A nanobody against a sigma factor 54 DNA-binding domain protein

The target was the RNA polymerase sigma factor 54 DNA-binding domain-containing protein of Lactobacillus johnsonii.

Target sequence: MFPRKSISNLTQNQLERMLKDFIKLEDPQKPLSDEKLVNKFKEKEISISRRIISKYRKKLGIKNSYQRNQK

Starting nanobody, numbered sequentially rather than by an antibody scheme: EVQLQASGGGLVQAGGSLRLSCAASGSISNIIYMAWYRQSPGKERELVAKSTGRGTEYADSVKGRFTISNDAAKNTVDLQMNSLKPEDTAVYYCNAAVRQVFEDFDVTIQVWGQGTQVTVSS

Folding the sequences together gives this model.
């Protein structure tokens, strides 16, 4: 359970870094779908739409989960 | 940033009543809604009541017994808990959903107050 310190002054760069970090730490044999990435942000108390996740993933040049899958 | 201060918990006999209060401070204009959650030992945190601009929502287990109300002038949300049962025993948490706006989208950030213990003895 968290009473957690509230997030203030969250920046776009911090969101992009979080997205990169989630993907960096994923299981290469089970890459995180955009929906699972939404859930990762939700675990950090941030609700962000799948559409925005997909948009920013593409902006950062990161392939979708199907394309990232390791055999 | 938004900060939440909860109060009003305690020990009460079954059938009794308690009123919890939660005051919001800081960047309160960004609050979309406020809610009360509770967590019993060994269970997941569950929604008890939520107050939005569209109305109120209650968990089935408290409907008819609990009433959430807000006072926009004081930026508070209260939970009136009547006909309390031992199964209502839990730590109660005030919650606010806060919108943060970016250049071309926004996100919602969940903010939590400290828990307040409610204990209902049989």
């Amino acid at each position: 359970m968290f009473p957690r310190k509230s997030i203030s002054n969250l920046t776009q760069n911090q969101l992009e870094r979080m997205l990169k970090d989630f993907i960096k730490l994923e299981d290469p044999q089970k890459p995180l779908s955009d929906e699972k990435l939404v859930n990762k942000f939700k675990e950090k108390e941030i609700s962000i739409s799948r559409r925005i996740i997909s948009k920013y993933r593409k902006k950062l040049g990161i392939k979708n989960s199907y394309q990232r899958n390791q055999k | 940033e938004v900060q939440l201060q909860a109060s009003g918990g305690g020990l009460v006999q079954a059938g009794g009543s308690l009123r919890l209060s939660c005051a919001a401070s800081g960047s309160i204009s960004n609050i979309i809604y406020m809610a009360w959650y509770r967590q019993s030992p060994g269970k997941e945190r569950e929604l008890v009541a939520k107050s939005t601009g569209r109305g109120t929502e209650y968990a089935d287990s408290v409907k008819g017994r609990f009433t959430i109300s807000n006072d926009a002038a004081k930026n508070t949300v209260d939970l009136q808990m009547n006909s309390l049962k031992p199964e209502d025993t839990a730590v109660y948490y005030c919650n606010a959903a806060v919108r943060q706006v970016f250049e071309d989208f926004d996100v919602t950030i969940q903010v939590w107050g400290q828990g307040t213990q409610v204990t209902v003895s049989s």

Every structure and outcome here was computed, and none was measured.

The first round put arginine in place of Gln100 and tyrosine in place of Phe102, both in the nanobody's CDR3 loop, and was predicted to diminish binding. Gln100 had hydrogen-bonded to the backbone of the target's Leu10, while Phe102 lay against Leu10, Thr11 and Gln12. The variant had no reliable placement, leaving it unclear whether the new charge or the new hydroxyl mattered. The starting design remained the parent, the best so far and the basis for further swaps.

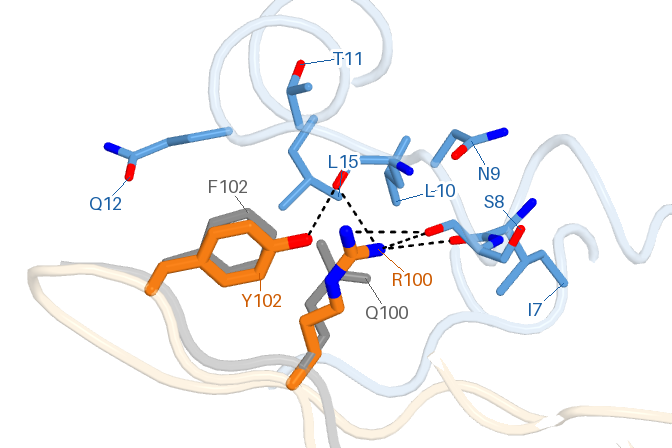
Arg100 and Tyr102 near target residues Ile7 to Gln12 and Leu15, with old side chains gray, new ones orange and the target blue. In every panel, a dashed line is a polar contact in that particular model; the text counts only contacts that most of the models share.

With threonine in place of Gln110, also in CDR3, predicted affinity rose. Both residues rested on the target's Glu45 and made a backbone-to-backbone hydrogen bond with it, so the contacts did not explain the gain. Threonine favors an extended backbone, which may have helped. This design became the parent.

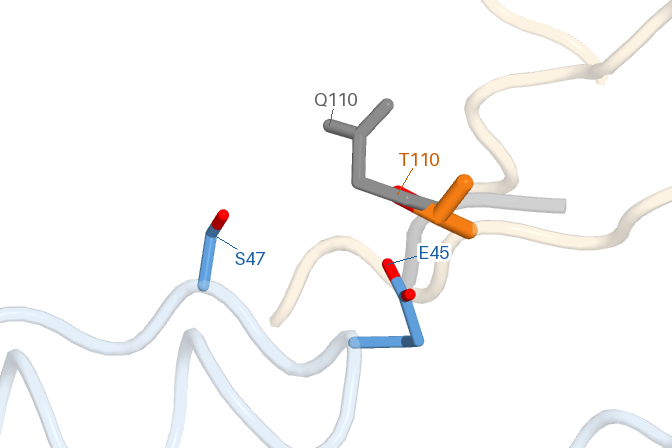
Threonine in place of Gln110, beside the target's Glu45 and Ser47.

Next came tyrosine in place of Asp104 and proline in place of Val111. The modelled interaction got much weaker. Asp104 had formed a salt bridge with the target's Lys55, and Val111 had leaned on its Ser6. Tyrosine lacks the charge and proline constrains the backbone, so either could have cost the variant its defined pose. Both were dropped.

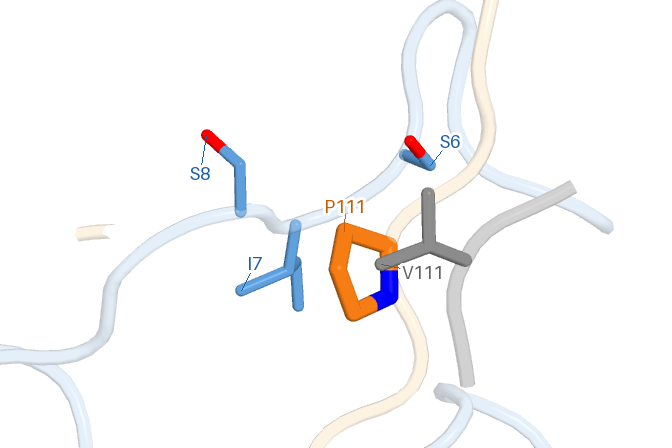
Proline in place of Val111, near the target's Ser6, Ile7 and Ser8.

A design with glutamate in place of Gln100 and leucine in place of Val107 was predicted to bind far worse and was discarded. Glutamate lacks the amide donor that may have served Gln100's bond to the target's Leu10. Val107 had nestled against target residues Ile46 and Ile48, where leucine might have been too long. No trustworthy pose emerged to test either idea.

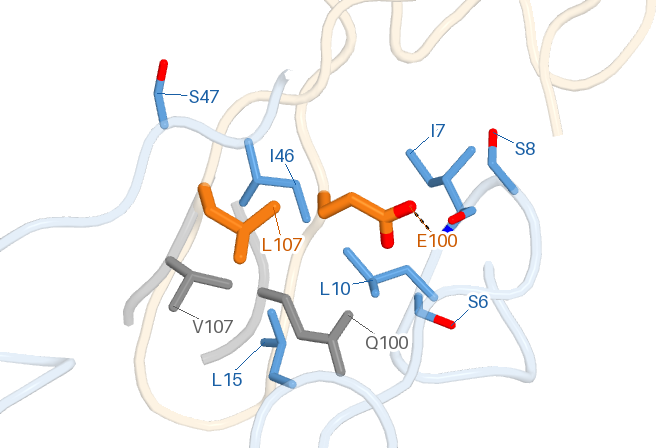
Leu107 and Glu100, with target residues including Leu10, Leu15 and Ile46.

Valine in place of Gln100, with isoleucine in place of Thr110, left predicted affinity about level, and the parent stayed. Val100 only grazed the target's Leu10, giving up the hydrogen bond, while Ile110 kept the backbone bond and side-chain contact with Glu45. Gln100's bond therefore looked dispensable, at least in this combination.

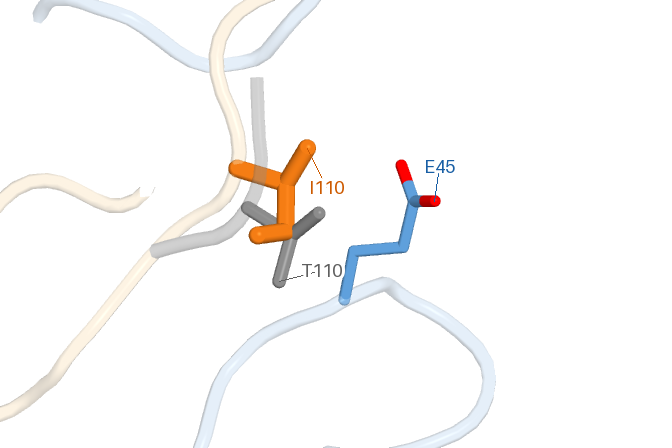
Isoleucine in place of Thr110, next to the target's Glu45.

The following round tried serine in place of Thr110 and arginine in place of Val111, with little change in modelled binding. Ser110 held the target's Glu45 as threonine had, consistent with a main-chain bond that many side chains can support. Arg111 gave up valine's contact with the target's Ser6 and merely brushed Ile7 and Ser8. Neither swap was kept.

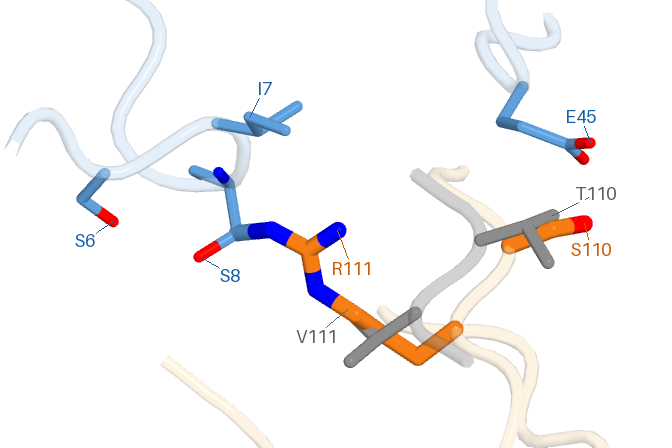
Ser110 and Arg111, with the target's Ser6, Ile7, Ser8 and Glu45.

Leucine in place of Asp104 made the nanobody less likely to bind, by the model. Leucine could not replace the salt bridge to the target's Lys55, and the complex became uncertain. This single swap suggested that the parent, which was retained, benefited from a polar partner for that lysine.

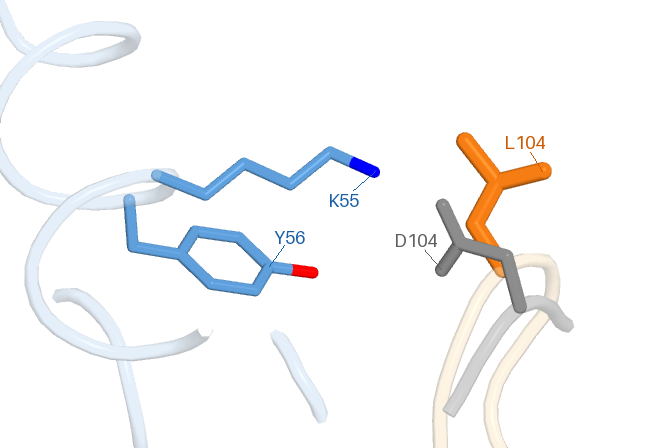
Leucine in place of Asp104, near the target's Lys55 and Tyr56.

With methionine in place of Phe102 and asparagine in place of Asp104, the modelled interaction was about as strong as before. Met102 kept the ring's contacts with the target's Thr11, Gln12 and Leu15, losing only Leu10, so a flexible hydrophobic chain apparently served. Asn104 lost the salt bridge and just skimmed the target's Tyr56. The charge was evidently not essential in this pair, but the parent stood.

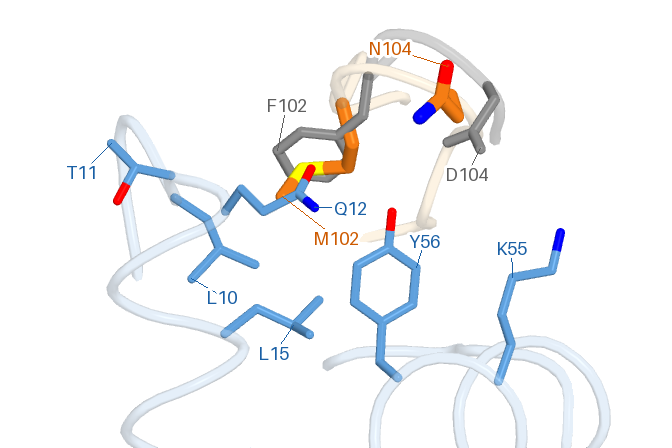
Met102 and Asn104, with target residues Leu10 to Gln12, Leu15, Lys55 and Tyr56.

Predicted affinity fell sharply with asparagine in place of Phe102 and glutamate in place of Ile109. Phe102 had covered the target's Leu10 and Leu15 along with Thr11 and Gln12, and Ile109 had lightly touched Ile7, Leu10 and Glu45. Both swaps brought polar groups toward a largely greasy surface, a plausible reason why no convincing pose remained. The pair was rejected.

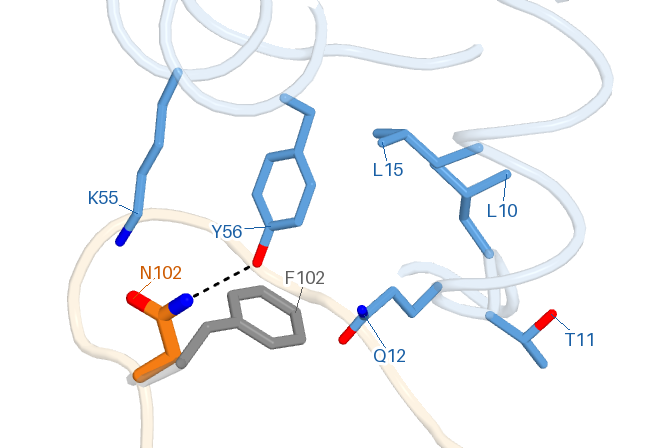
Asparagine in place of Phe102, with target residues including Leu10, Gln12 and Leu15.

Arginine in place of Val107 was predicted to diminish binding greatly. Valine had fitted against the target's Ile46 and Ile48, whereas the arginine variant could not be placed reliably. A long, charged side chain probably could neither fit among those hydrocarbons nor make up for the water it would shed. Valine stayed.

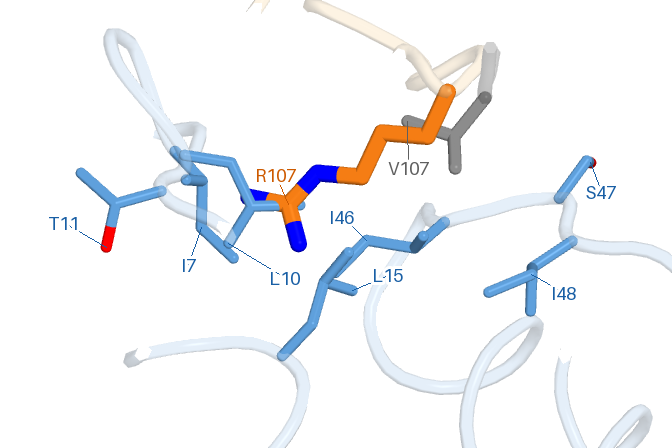
Arginine in place of Val107, laid onto the parent's pose near target residues including Ile46 and Ile48.

Glutamate in place of Asp104 made no real difference to predicted affinity. The longer acid still formed the salt bridge with the target's Lys55, presumably because both side chains could flex. The parent kept its aspartate.

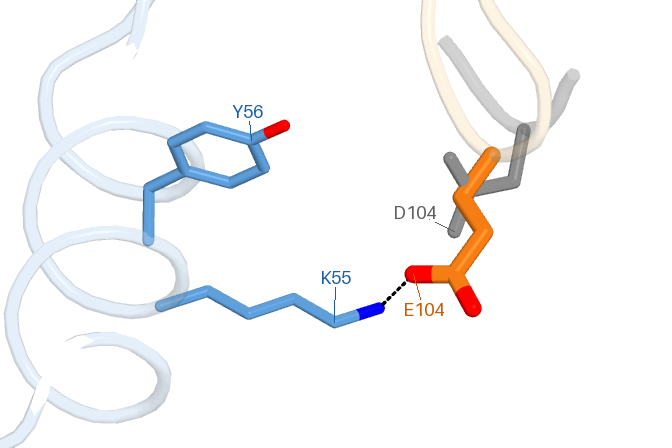
Glutamate in place of Asp104, beside the target's Lys55 and Tyr56.

With alanine in place of Asp104, the design was predicted to bind worse. A methyl group offered the target's Lys55 no partner, and the pose became doubtful. Since leucine had done likewise while glutamate and, in a pair, asparagine were tolerated, polarity seemed to matter more than size in this parent. Alanine was set aside.

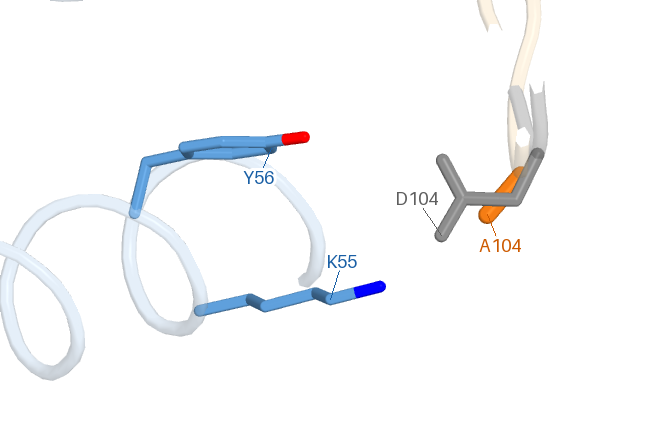
Alanine in place of Asp104, with the target's Lys55 and Tyr56.

The next round combined tyrosine in place of Phe102 with glycine in place of Asp104, and the modelled interaction got weaker. Glycine removed the acid facing the target's Lys55, while tyrosine added a hydroxyl to the ring that had sat on Leu10 and Leu15. Either could account for the unsettled pose, and neither was adopted.

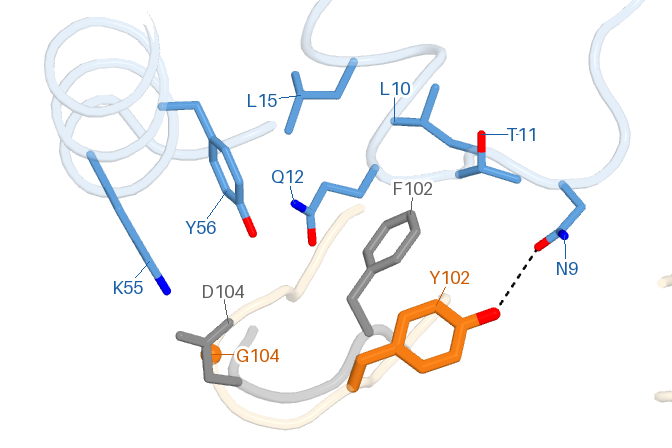
Tyr102 and Gly104, with target residues Asn9 to Gln12, Leu15, Lys55 and Tyr56.

Aspartate in place of Ile109 left the nanobody far less likely to bind, by the model, and was discarded. Isoleucine had made only light contact with the target's Ile7, Leu10 and Glu45, yet without it no dependable complex appeared. An acid here would probably be both shielded from water and repelled by Glu45, which also fitted the earlier pair containing Glu109.

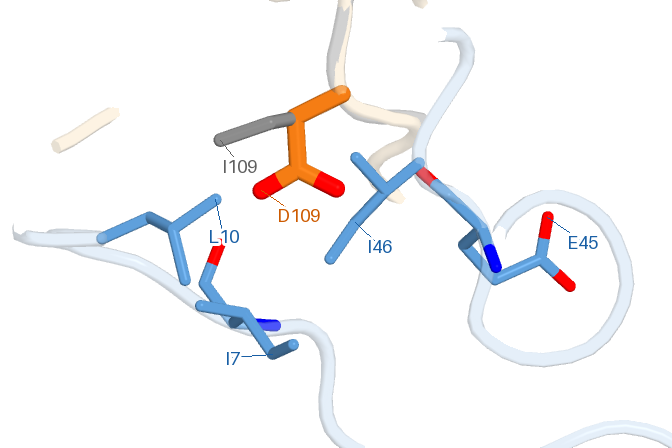
Aspartate in place of Ile109, laid onto the parent's pose near the target's Ile7, Leu10, Glu45 and Ile46.

Tyrosine in place of Phe102, together with tyrosine in place of Thr108, lowered predicted affinity. Thr108 had paired its backbone with that of the target's Ser47, and Phe102 had spanned Leu10 to Leu15, but the variant's contacts were uncertain. Every design with Tyr102 had now lost ground, which cast suspicion on the hydroxyl, although it was never tested alone. The parent was unchanged.

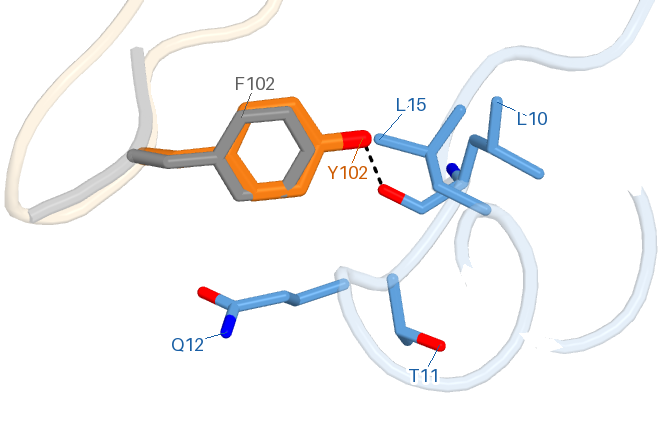
Tyrosine in place of Phe102, beside the target's Leu10, Thr11, Gln12 and Leu15.

Then came serine in place of Glu103 and glycine in place of Phe105, both in CDR3, and the pair was predicted to boost binding greatly. Glu103 had made no lasting contact, whereas Ser103 hydrogen-bonded to the target's Gln12 through both side chain and backbone. Phe105 had lain against the target's Leu15, Ile52 and Tyr56, and Gly105 instead offered Tyr56 a backbone hydrogen bond.

The neighbors shifted as well. The nanobody's Asp104 left Lys55 and bonded to Gln12, coming close to the like charge of the target's Glu16. Gln100 lost its bond to Leu10, and the framework's Glu1 reached the target's Asn9. Removing a bulky ring may have let the loop settle closer, though the two swaps shared the credit. This became the parent.

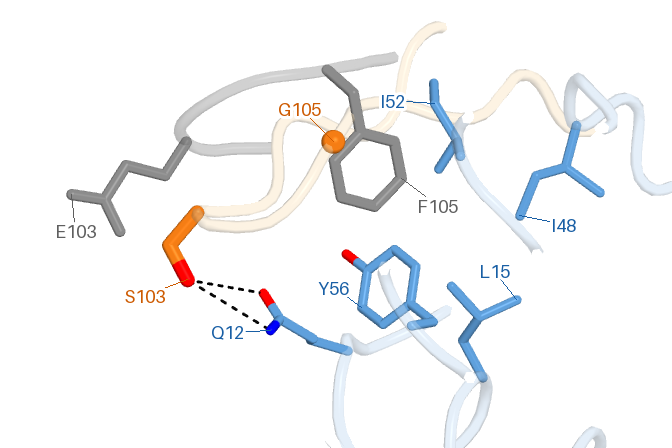
Gly105 and Ser103, with the target's Gln12, Leu15, Ile48, Ile52 and Tyr56.

With glycine in place of Ser103 and phenylalanine in place of Gly105, predicted affinity fell steeply. The ring returned to the target's Leu15, Ile52 and Tyr56, but the bonds from nanobody positions 103 and 104 to Gln12 vanished, as did Phe102's contact with Leu15. Gln100 bonded to the target's Asn9 and Leu10, apparently too little to compensate. Ser103 and Gly105 were retained, their separate contributions still unresolved.

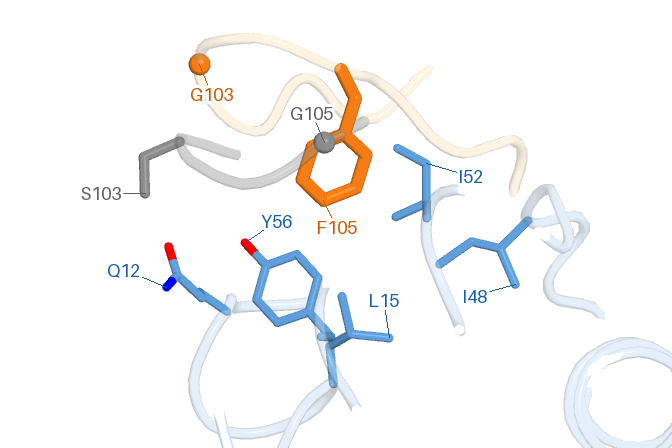
Gly103 and Phe105, with the target's Gln12, Leu15, Ile48, Ile52 and Tyr56.

Serine in place of Ile109 was predicted to bind worse. In this parent, isoleucine had rested on the target's Ile7, Asn9 and Leu10, and serine reached only Leu10. The nanobody's Glu1 and Val111 also lost touch with the target's Ser8, though its Val2 gained a backbone bond to Asn9. A decline without any added charge suggested that hydrophobic bulk itself counted here, and isoleucine stayed.

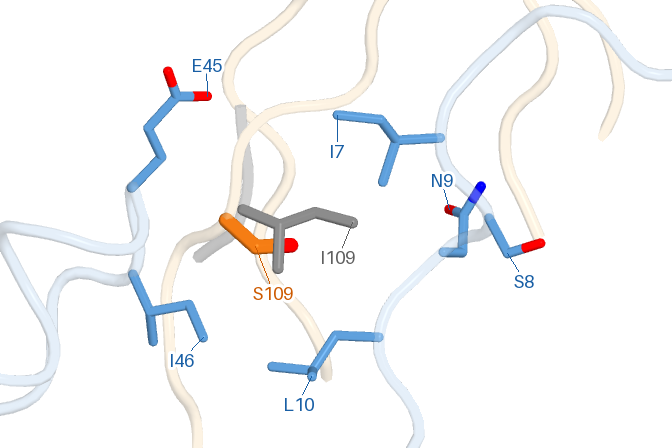
Serine in place of Ile109, with target residues Ile7 to Leu10, Glu45 and Ile46.

Leucine in place of Asp104, with serine in place of Asp106, made the modelled interaction stronger. In this parent, Asp104 had bonded to the target's Gln12, touched Tyr56 and formed a salt bridge with Lys59, but it sat near Glu16. Leu104 lay against Lys55, Tyr56 and Lys59 and bonded to Tyr56 through its backbone, as Gly105 lost its own bond there. Position 106 scarcely touched the target's Ile52 before or after, and Gln100 gained a bond to Asn9.

Leucine had lowered predicted affinity in the earlier parent. The rearranged loop may have let it use the tyrosine ring and the lysines' hydrocarbon stems while ending the repulsion from Glu16, although Ser106 could also have contributed. Both swaps were kept.

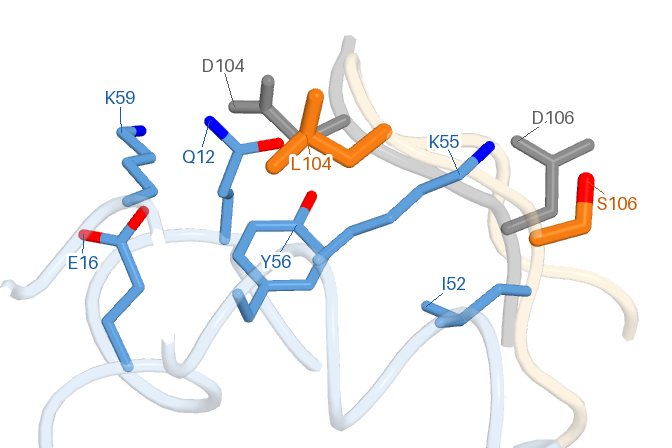
Leu104 and Ser106, with the target's Gln12, Glu16, Ile52, Lys55, Tyr56 and Lys59.

That design was the best overall. It carried Ser103, Leu104, Gly105, Ser106 and Thr110, had a confidently modelled interface, and was predicted to bind far better than the starting nanobody.

Final sequence: EVQLQASGGGLVQAGGSLRLSCAASGSISNIIYMAWYRQSPGKERELVAKSTGRGTEYADSVKGRFTISNDAAKNTVDLQMNSLKPEDTAVYYCNAAVRQVFSLGSVTITVWGQGTQVTVSS

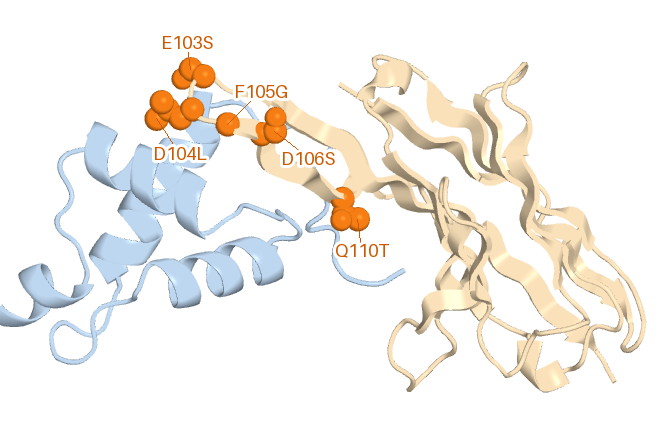
The final complex, with the target pale blue, the nanobody pale orange and the changed side chains as orange spheres.

For this target, the predictions favored an interface carried by CDR3 and built around hydrophobic side chains: phenylalanine or possibly methionine at 102 against the target's Leu10 to Leu15, valine at 107 against Ile46 and Ile48, and isoleucine at 109 beside Leu10. Nanobody positions 108 and 110 paired their backbones with the target's Ser47 and Glu45, with threonine preferred to glutamine at 110. The framework's Glu1 and Trp112 added bonds to the target's Ser8 and Glu45, but were never varied.

The largest predicted gain came from serine at 103, bonding to the target's Gln12, together with glycine at 105. The choice at 104 depended on context: a polar residue while Phe105 was present, and leucine against the target's Tyr56 once the loop had shifted and Ser106 accompanied it. The predictions argued against arginine at 107, acids or serine at 109, and restoring the ring at 105 while removing Ser103. Tyrosine at 102 and proline at 111 were also suspect, on the weaker evidence of paired swaps.